The binder covered a patch of elongation factor P built from β-strands and their adjoining loops. On this surface, leucine, methionine and tyrosine side chains lay among polar residues and several acidic ones.

Target sequence: MATHSTNEFRGGLKVMVDGDPCSIIDNEFVKPGKGQAFNRVKFRNLKTGRVLERTFKSGETLPAADVVEVEMQYLYNDGEFWHFMTSENYEQHAASKEAVAEAKQWLKEEALCMVTMWNGVPLSVEPPNFVELKITETEPGVRGDTATGGTKRAKLETGAVVRVPLFLNEGEIIKVDTRRGEYVSRAK

Starting binder sequence: QEAEKLIAGFAEKFELAQGIPDEELREKAFRVQEKLAREVFEDNEEAYQRVKKLAEEAYERSQ

A model of the two together, with the target as the first chain:
């Protein structure tokens, strides 16, 4: 089993902590005038998203976590799993409901997603930064309305709900920033 | 040999698809997998036809 010592701890390093895969956020090395050097390390638990902090004596080790990030195309869901395909070699992977929980509101077929794999299984899925989605439900548009600050709710074909300008109608395709959950523009 | 591995992979996906209870989701799964096989085997018609036959056989078992 591969391990990493404290001198290798850097942002982005994948390690096992308490049986969970974690990514190191920050590694603070402290060398007191007297006493042993130590590292204060912050991690993000990749299963829960929570941040934790631990202190290590210099030279201590943690097991490596078999975590990779792979670009994949979303294919379909089968009622239980969401299926993805790698762009390079056509391998297909089934992601659980938990793995797509944050992304599923944005997933349209053929979307290119970043998939975090742990031990060859999808752990989490990030949607594209921007998506173009059709409005399936919203109040009728107001013709000629140029009032600033006026918005309304719109439900998109994927189930996501975003606020949009009052002039938009059901059936229109819009560009959305998935990180902020915000309308950007009409799609061309 | 590379083609055989890919064909076996599609066969597995069609077997999985035939087990989907919802008819609309099942038909979509078959359609997506067959489209992918066409793309993967764009330059290998023999492999594509083998995959297509496997898909047809699995689909018939789901009826």
């Amino acid at each position: 089993m591969a391990t990493h010592s404290t001198n290798e701890f850097r942002g982005g390093l994948k390690v096992m902590v308490d049986g969970d895969p974690c990514s190191i956020i920050d590694n603070e090395f402290v060398k007191p005038g007297k006493g042993q050097a130590f590292n204060r390390v912050k991690f993000r638990n990749l299963k829960t998203g929570r941040v934790l902090e631990r202190t290590f004596k210099s030279g201590e080790t943690l097991p490596a976590a078999d975590v990779v990030e792979v670009e994949m195309q979303y294919l379909y869901n089968d009622g239980e799993f969401w299926h993805f395909m790698t762009s390079e070699n056509y391998e297909q992977h089934a992601a659980s409901k938990e793995a797509v929980a944050e992304a599923k509101q944005w997933l349209k077929e053929e979307a290119l997603c970043m998939v975090t794999m742990w031990n060859g299984v999808p752990l989490s899925v990030e949607p594209p930064n921007f998506v173009e989605l059709k409005i399936t439900e919203t109040e009728p548009g107001v013709r000629g309305d140029t009032a600033t600050g006026g918005t309304k709710r719109a439900k998109l074909e994927t189930g996501a709900v975003v606020r949009v300008p009052l002039f938009l109608n059901e059936g229109e395709i819009i560009k959305v920033d998935t990180r902020r959950g915000e309308y950007v523009s009409r799609a061309k | 040999q590379e083609a055989e591995k890919l064909i076996a992979g599609f066969a597995e996906k069609f077997e999985l698809a035939q087990g989907i209870p919802d008819e609309e989701l099942r038909e979509k799964a078959f359609r997506v997998q067959e489209k992918l096989a066409r793309e993967v085997f764009e330059d290998n018609e023999e492999a594509y036809q083998r995959v297509k036959k496997l898909a047809e056989e699995a689909y018939e078992r789901s009826q």

All structures and binding effects described here were computed, and none was measured. The binder engaged the target mainly through its second helix, with additional contacts from the first helix and the connecting loop. Residues numbered 73 and above belong to the target, and all others named here belong to the binder. Each new design was made from, and compared with, the best one so far, called the working design.

The first design, F10Q/K13P, altered the first helix, where Phe10 grazed target Gln92 and Lys13 rested against it. Predicted affinity fell. The variant could not be placed reliably on the target. Proline lacks a backbone amide hydrogen and may have distorted the helix, although the loss of the phenylalanine ring could also have contributed.

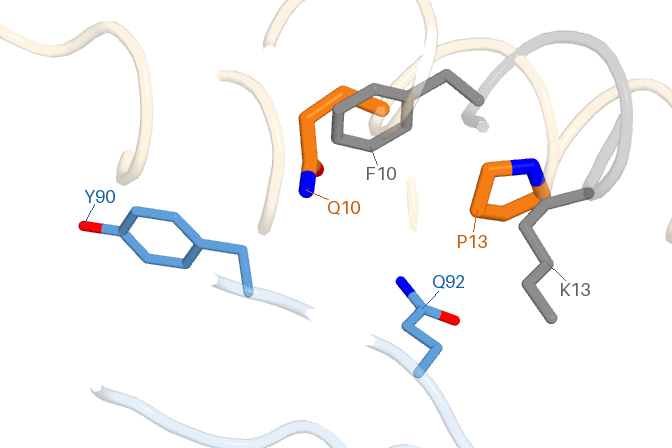
K13P and F10Q near target Tyr90 and Gln92, with old side chains in gray, new ones in orange and target residues in blue. These views use one predicted model apiece and draw its polar contacts as dashes; a bond that most other predictions lack is treated as absent in the text.

In L6M/F10M/I20L/L36F, the first two mutations replaced residues that brushed target Asn89 and Gln92, respectively. Ile20, in the loop, had lain against Asp78, and Leu36, in the second helix, against Leu75 and Met85. Predicted binding was much weaker, and the model gave no dependable pose. A rigid phenyl ring may have fitted poorly in the space that held Leu36, but its effect could not be separated from those of the other mutations.

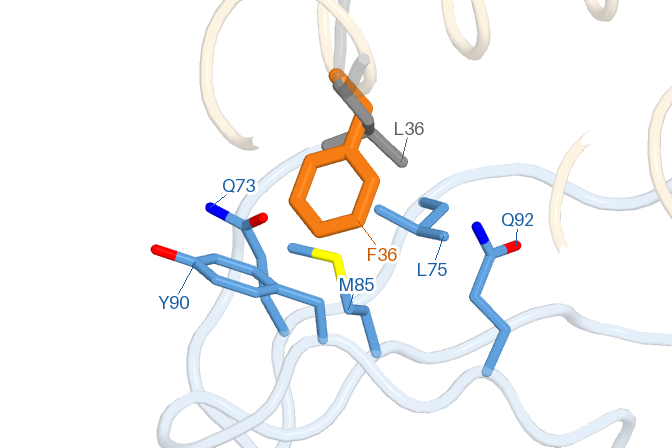
L36F, laid onto the earlier design's pose, with target Gln73, Leu75, Met85, Tyr90 and Gln92.

The next design was K13H/L16R/I20V/K35R. Lys13 and Ile20 had contacted target Gln92 and Asp78, Leu16 had no persistent partner, and Lys35 formed a salt bridge with Glu110. Predicted affinity was essentially unchanged, so the starting sequence was retained. His13, Val20 and Arg35 each preserved the interaction of the residue they replaced. Arg16 reached target His83, while binder Lys28 lost its contact with Tyr76. These sites appeared to tolerate substitution, though small gains and losses may have cancelled.

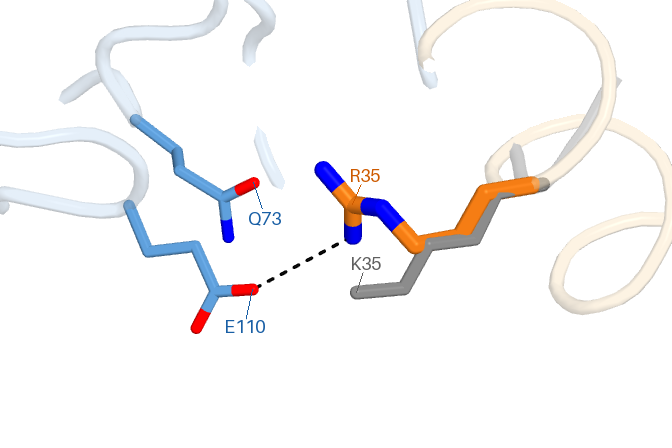
K35R with target Gln73 and Glu110.

F10M/K13A/V32F/K35R changed both residues near target Gln92, the lysine paired with Glu110, and Val32, which sat against Leu75 and Tyr76. This design was expected to be a much weaker binder, and its position on the target was uncertain. Because K35R had been tolerated in the preceding design, it was an unlikely cause. Crowding by phenylalanine in place of the compact valine was plausible, as was damage from the changes in the first helix.

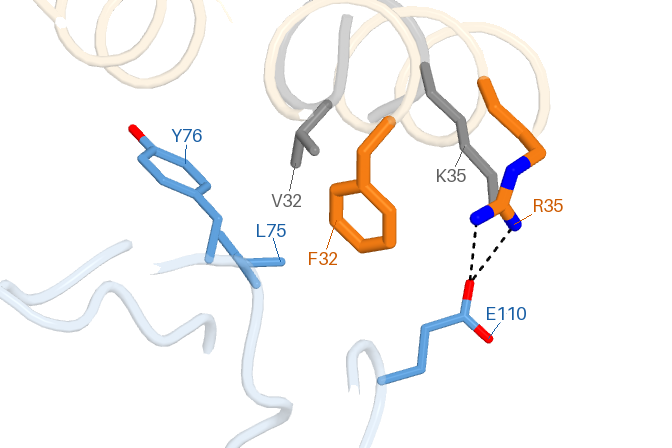
V32F and K35R with target Leu75, Tyr76 and Glu110.

L25K/V32A shortened that same valine and put a charge on position 25 of the second helix, where leucine had skimmed target Asn77, Asp78 and Gly79. Predicted binding weakened. No well-defined complex emerged to show whether the lysine could pair with Asp78. Alanine may have left a gap over Leu75 and Tyr76, although neither mutation was tested alone.

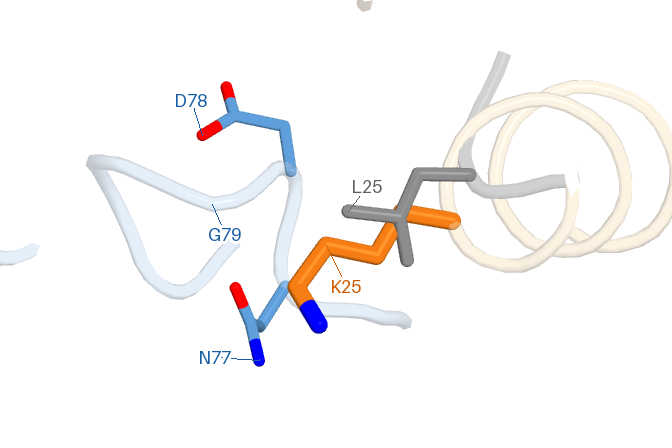
L25K with target Asn77, Asp78 and Gly79.

L16K/L36R replaced two leucines with basic residues. Leu16 had made no lasting contact, whereas Leu36 covered target Leu75 and Met85. Affinity was predicted to fall, and the binding mode was left unresolved. Position 16 had already accepted a positive charge in another combination, which made Arg36 the likelier cause, since its charged group would have faced nonpolar side chains.

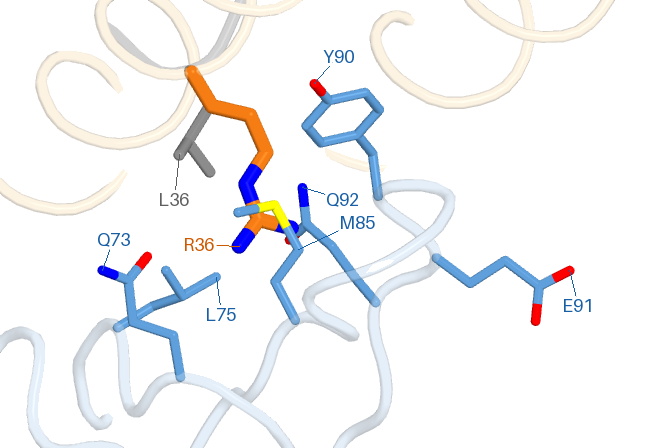
L36R, laid onto the earlier design's pose, with target Gln73, Leu75, Met85, Tyr90, Glu91 and Gln92.

The single mutation L36K then changed only the residue over target Leu75 and Met85. Predicted affinity fell sharply, and again the binder found no convincing placement. This loss could be assigned to position 36 itself. Burying an ammonium group strips it of water, and neither leucine nor methionine can offer a compensating charge, which probably explained the result.

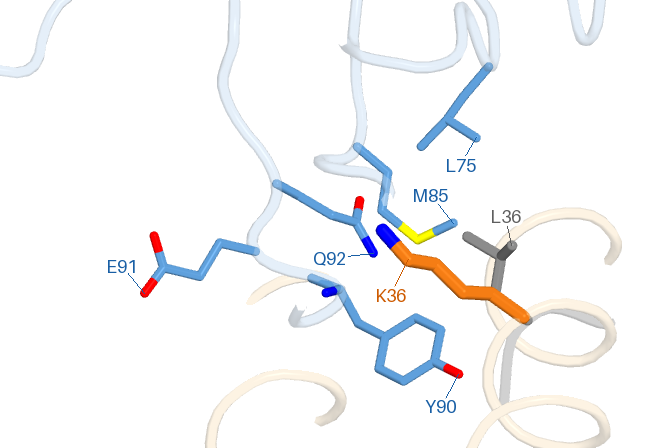
L36K, laid onto the earlier design's pose, with target Leu75, Met85, Tyr90, Glu91 and Gln92.

K13E reversed the charge of the first-helix residue lying against target Gln92. There was no appreciable change in predicted binding, and the mutation was not kept. Glu13 maintained the contact, although binder Lys28 no longer leaned on Tyr76. Since lysine, histidine and glutamate all occupied this site, the neutral glutamine seemed to need no particular charge from its partner.

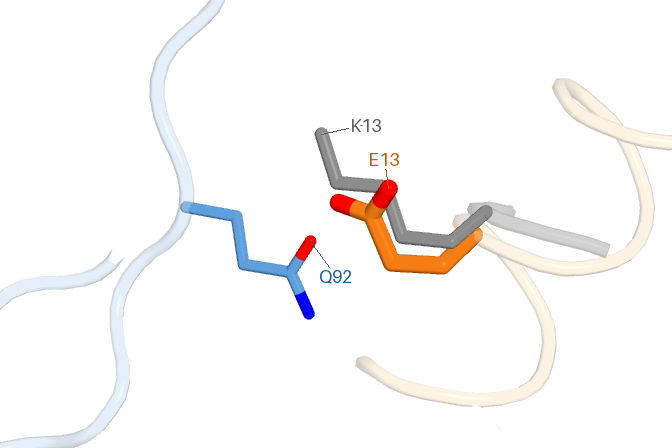
K13E with target Gln92.

L6Q/Q33S combined a change at Leu6, which lightly touched target Asn89, with one at Gln33, which hydrogen-bonded from the second helix to Tyr76 and Gln92. The result was a large drop in predicted affinity. No trustworthy pose was obtained. Serine can form hydrogen bonds but was probably too short to reach the partners of glutamine, and making position 6 polar may have added to the loss.

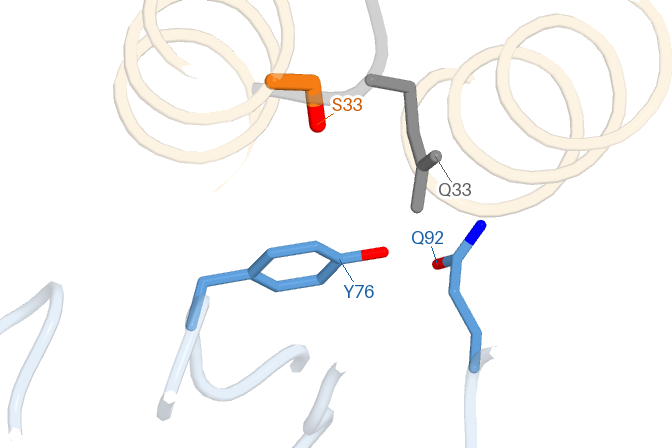
Q33S with target Tyr76 and Gln92.

A29L enlarged a second-helix residue whose methyl group lay against target Tyr76. The variant was expected to be a weaker binder, and it could not be docked with confidence. The helix probably approached the tyrosine too closely to leave room for leucine, so the extra hydrophobic surface was of no use.

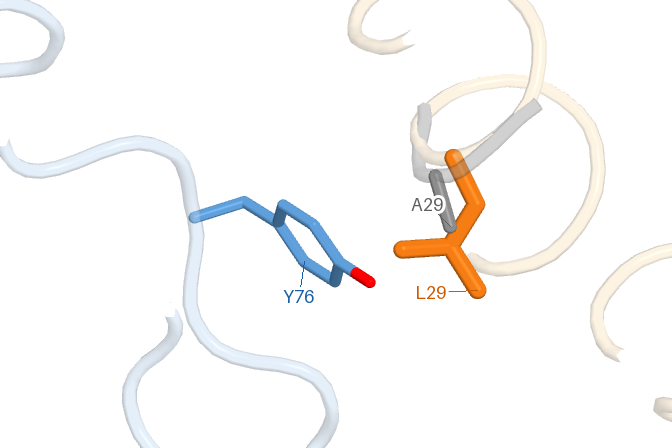
A29L with target Tyr76.

L16V/L25T/V32A/Q33Y altered the unengaged Leu16, Leu25 at the edge of the target's Asn77–Gly79 segment, Val32 on Leu75 and Tyr76, and the hydrogen-bonding Gln33. Predicted binding was weaker, with no settled arrangement of the two chains. Reduced packing at position 32 and replacement of the amide at position 33 by a bulky ring were both credible causes, but the individual effects were unknown.

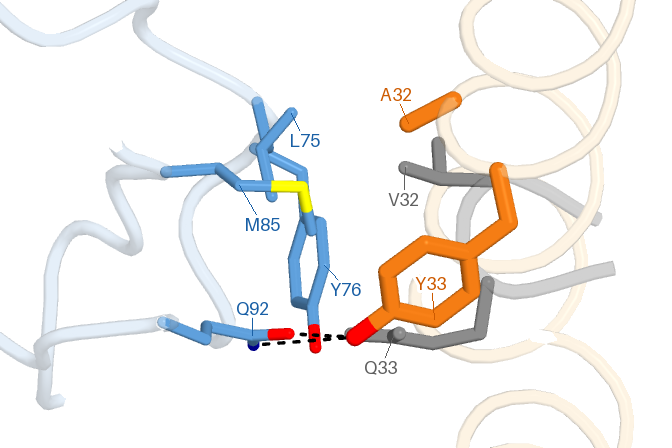
Q33Y and V32A with target Leu75, Tyr76, Met85 and Gln92.

L16Y was a single mutation in the first helix, at the leucine that had no regular contact with the target. Predicted affinity rose substantially, and this variant became the working design. Tyr16 hydrogen-bonded to target Asp78 and packed against both Asp78 and His83. Tyrosine apparently suited the site because its ring spanned the gap to the target while its hydroxyl could donate a hydrogen bond to the aspartate. Arginine had also reached His83, but without that bond and in a design with no net predicted gain.

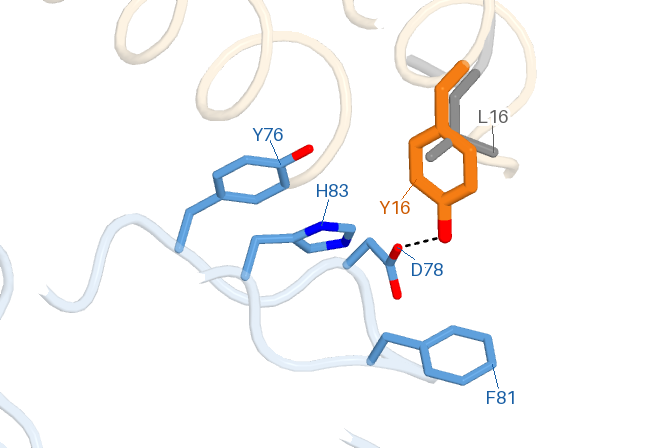
L16Y with target Tyr76, Asp78, Phe81 and His83.

G9Q/E34R, made on the Tyr16 background, changed one residue in each helix, neither of which consistently touched the target. Predicted binding was stronger, and both mutations were carried forward. Gln9 and Arg34 also stayed clear of the target, so contacts did not explain the gain. Replacing glycine may have stabilized the first helix, and the more positive net charge may have complemented the acidic surface.

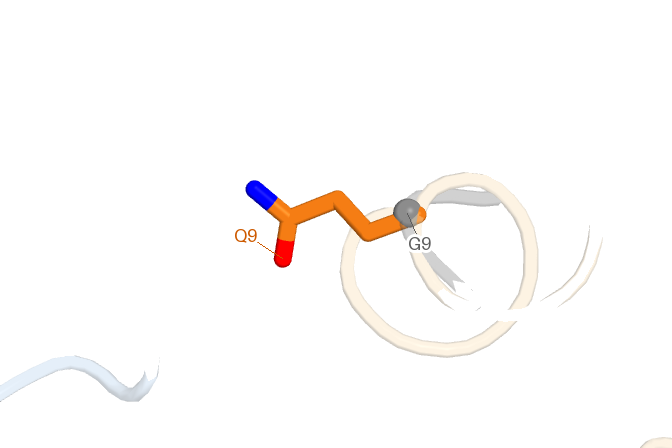
G9Q, with no target residue close enough to be drawn.

K35E reversed the charge of the lysine that formed a salt bridge with target Glu110. Predicted affinity stayed about level, and the working design kept its lysine. Glu35 had no stable interaction with the target. The salt bridge therefore seemed to contribute little, as is common for ion pairs that compete with surrounding water.

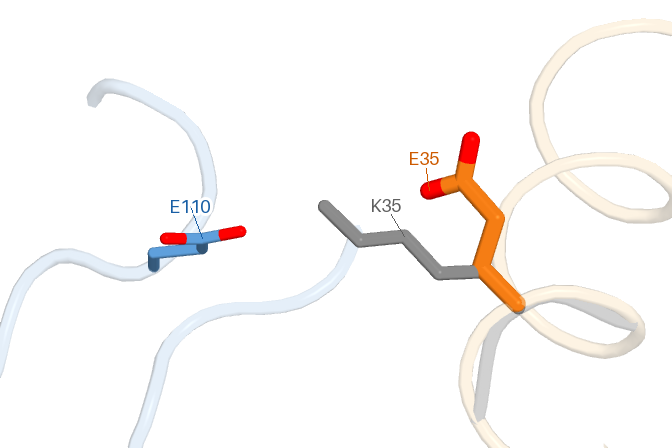
K35E with target Glu110.

E2F/A17V/K28N/V40I spanned both helices. Glu2 and Ala17 had lacked steady target contacts, Lys28 formed a salt bridge with Glu109, and Val40 rested on Tyr90. This variant was expected to be a stronger binder and was adopted as the working design. Phe2 and Ile40 both packed against target Tyr90, while Val17 and Asn28 grazed Tyr76. The salt bridge from position 28 was lost, but binder Lys35 gained one with Glu109, and binder Glu39 came close to the like-charged Glu110. Fuller nonpolar coverage of Tyr90 was a reasonable explanation, although no single mutation could be credited.

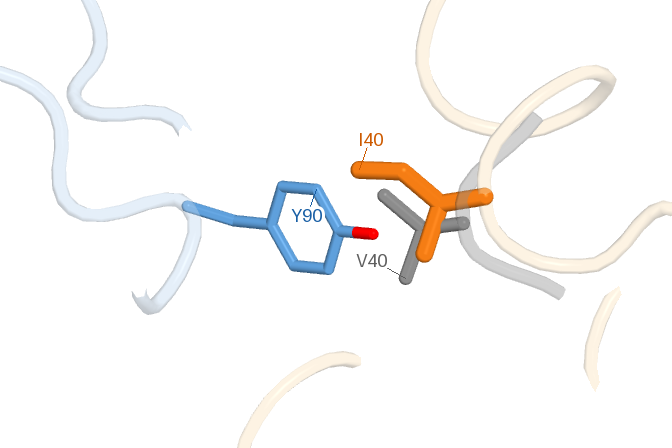
V40I with target Tyr90.

L36M exchanged the leucine on target Leu75 and Met85 for an unbranched nonpolar residue. Binding was predicted to be about as strong as before, and Leu36 was retained. Met36 kept both contacts, while binder Gln33 gained packing against Tyr76 and Ile40 against Met85. Together with the earlier variants, this suggested that the site accepted an uncharged, flexible side chain of roughly leucine's size.

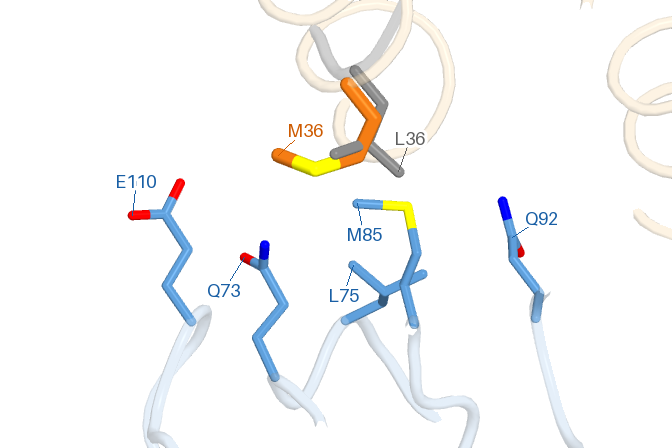
L36M with target Gln73, Leu75, Met85, Gln92 and Glu110.

The best design overall carried E2F/G9Q/L16Y/A17V/K28N/E34R/V40I. Its predicted binding was much stronger than that of the starting sequence, and its interface was modelled with confidence.

Final binder sequence: QFAEKLIAQFAEKFEYVQGIPDEELRENAFRVQRKLAREIFEDNEEAYQRVKKLAEEAYERSQ

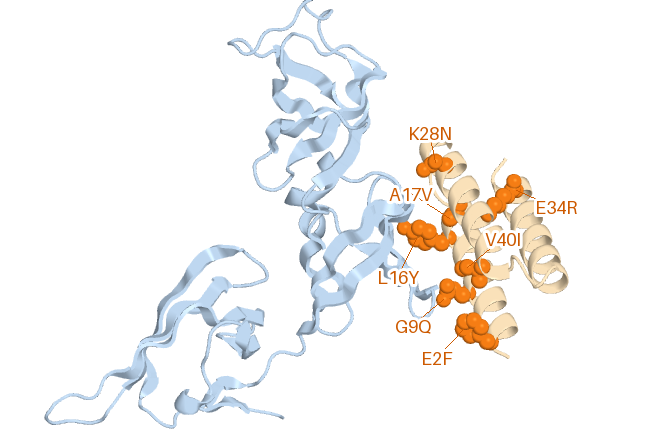
The whole final complex, with the target in pale blue, the binder in pale orange and side chains that differ from the start as orange spheres.

The predictions favored a closely fitted nonpolar face on the binder's second helix: leucine or methionine at position 36 over target Leu75 and Met85, valine at 32 over Leu75 and Tyr76, and a small alanine at 29 against Tyr76. They also supported keeping Gln33, which still hydrogen-bonded to Gln92 in the final complex, although it was never mutated alone. The clearest gain came from tyrosine at position 16, facing Asp78 and His83, with Ile20 and Leu25 also contacting Asp78. At the other end of the interface, the best design covered Tyr90 with hydrophobic residues at positions 2, 6 and 40.

Charge mattered little at positions 13 and 35, even though Lys35 and Arg31 formed salt bridges with the target's Glu109–Glu110 pair in the final model. The predictions argued most directly against a positive charge at position 36 and added bulk at position 29. On the less certain evidence of combined mutations, they also disfavored an aromatic ring at 36, a larger or smaller residue at 32, replacement of Gln33, and proline within the first helix.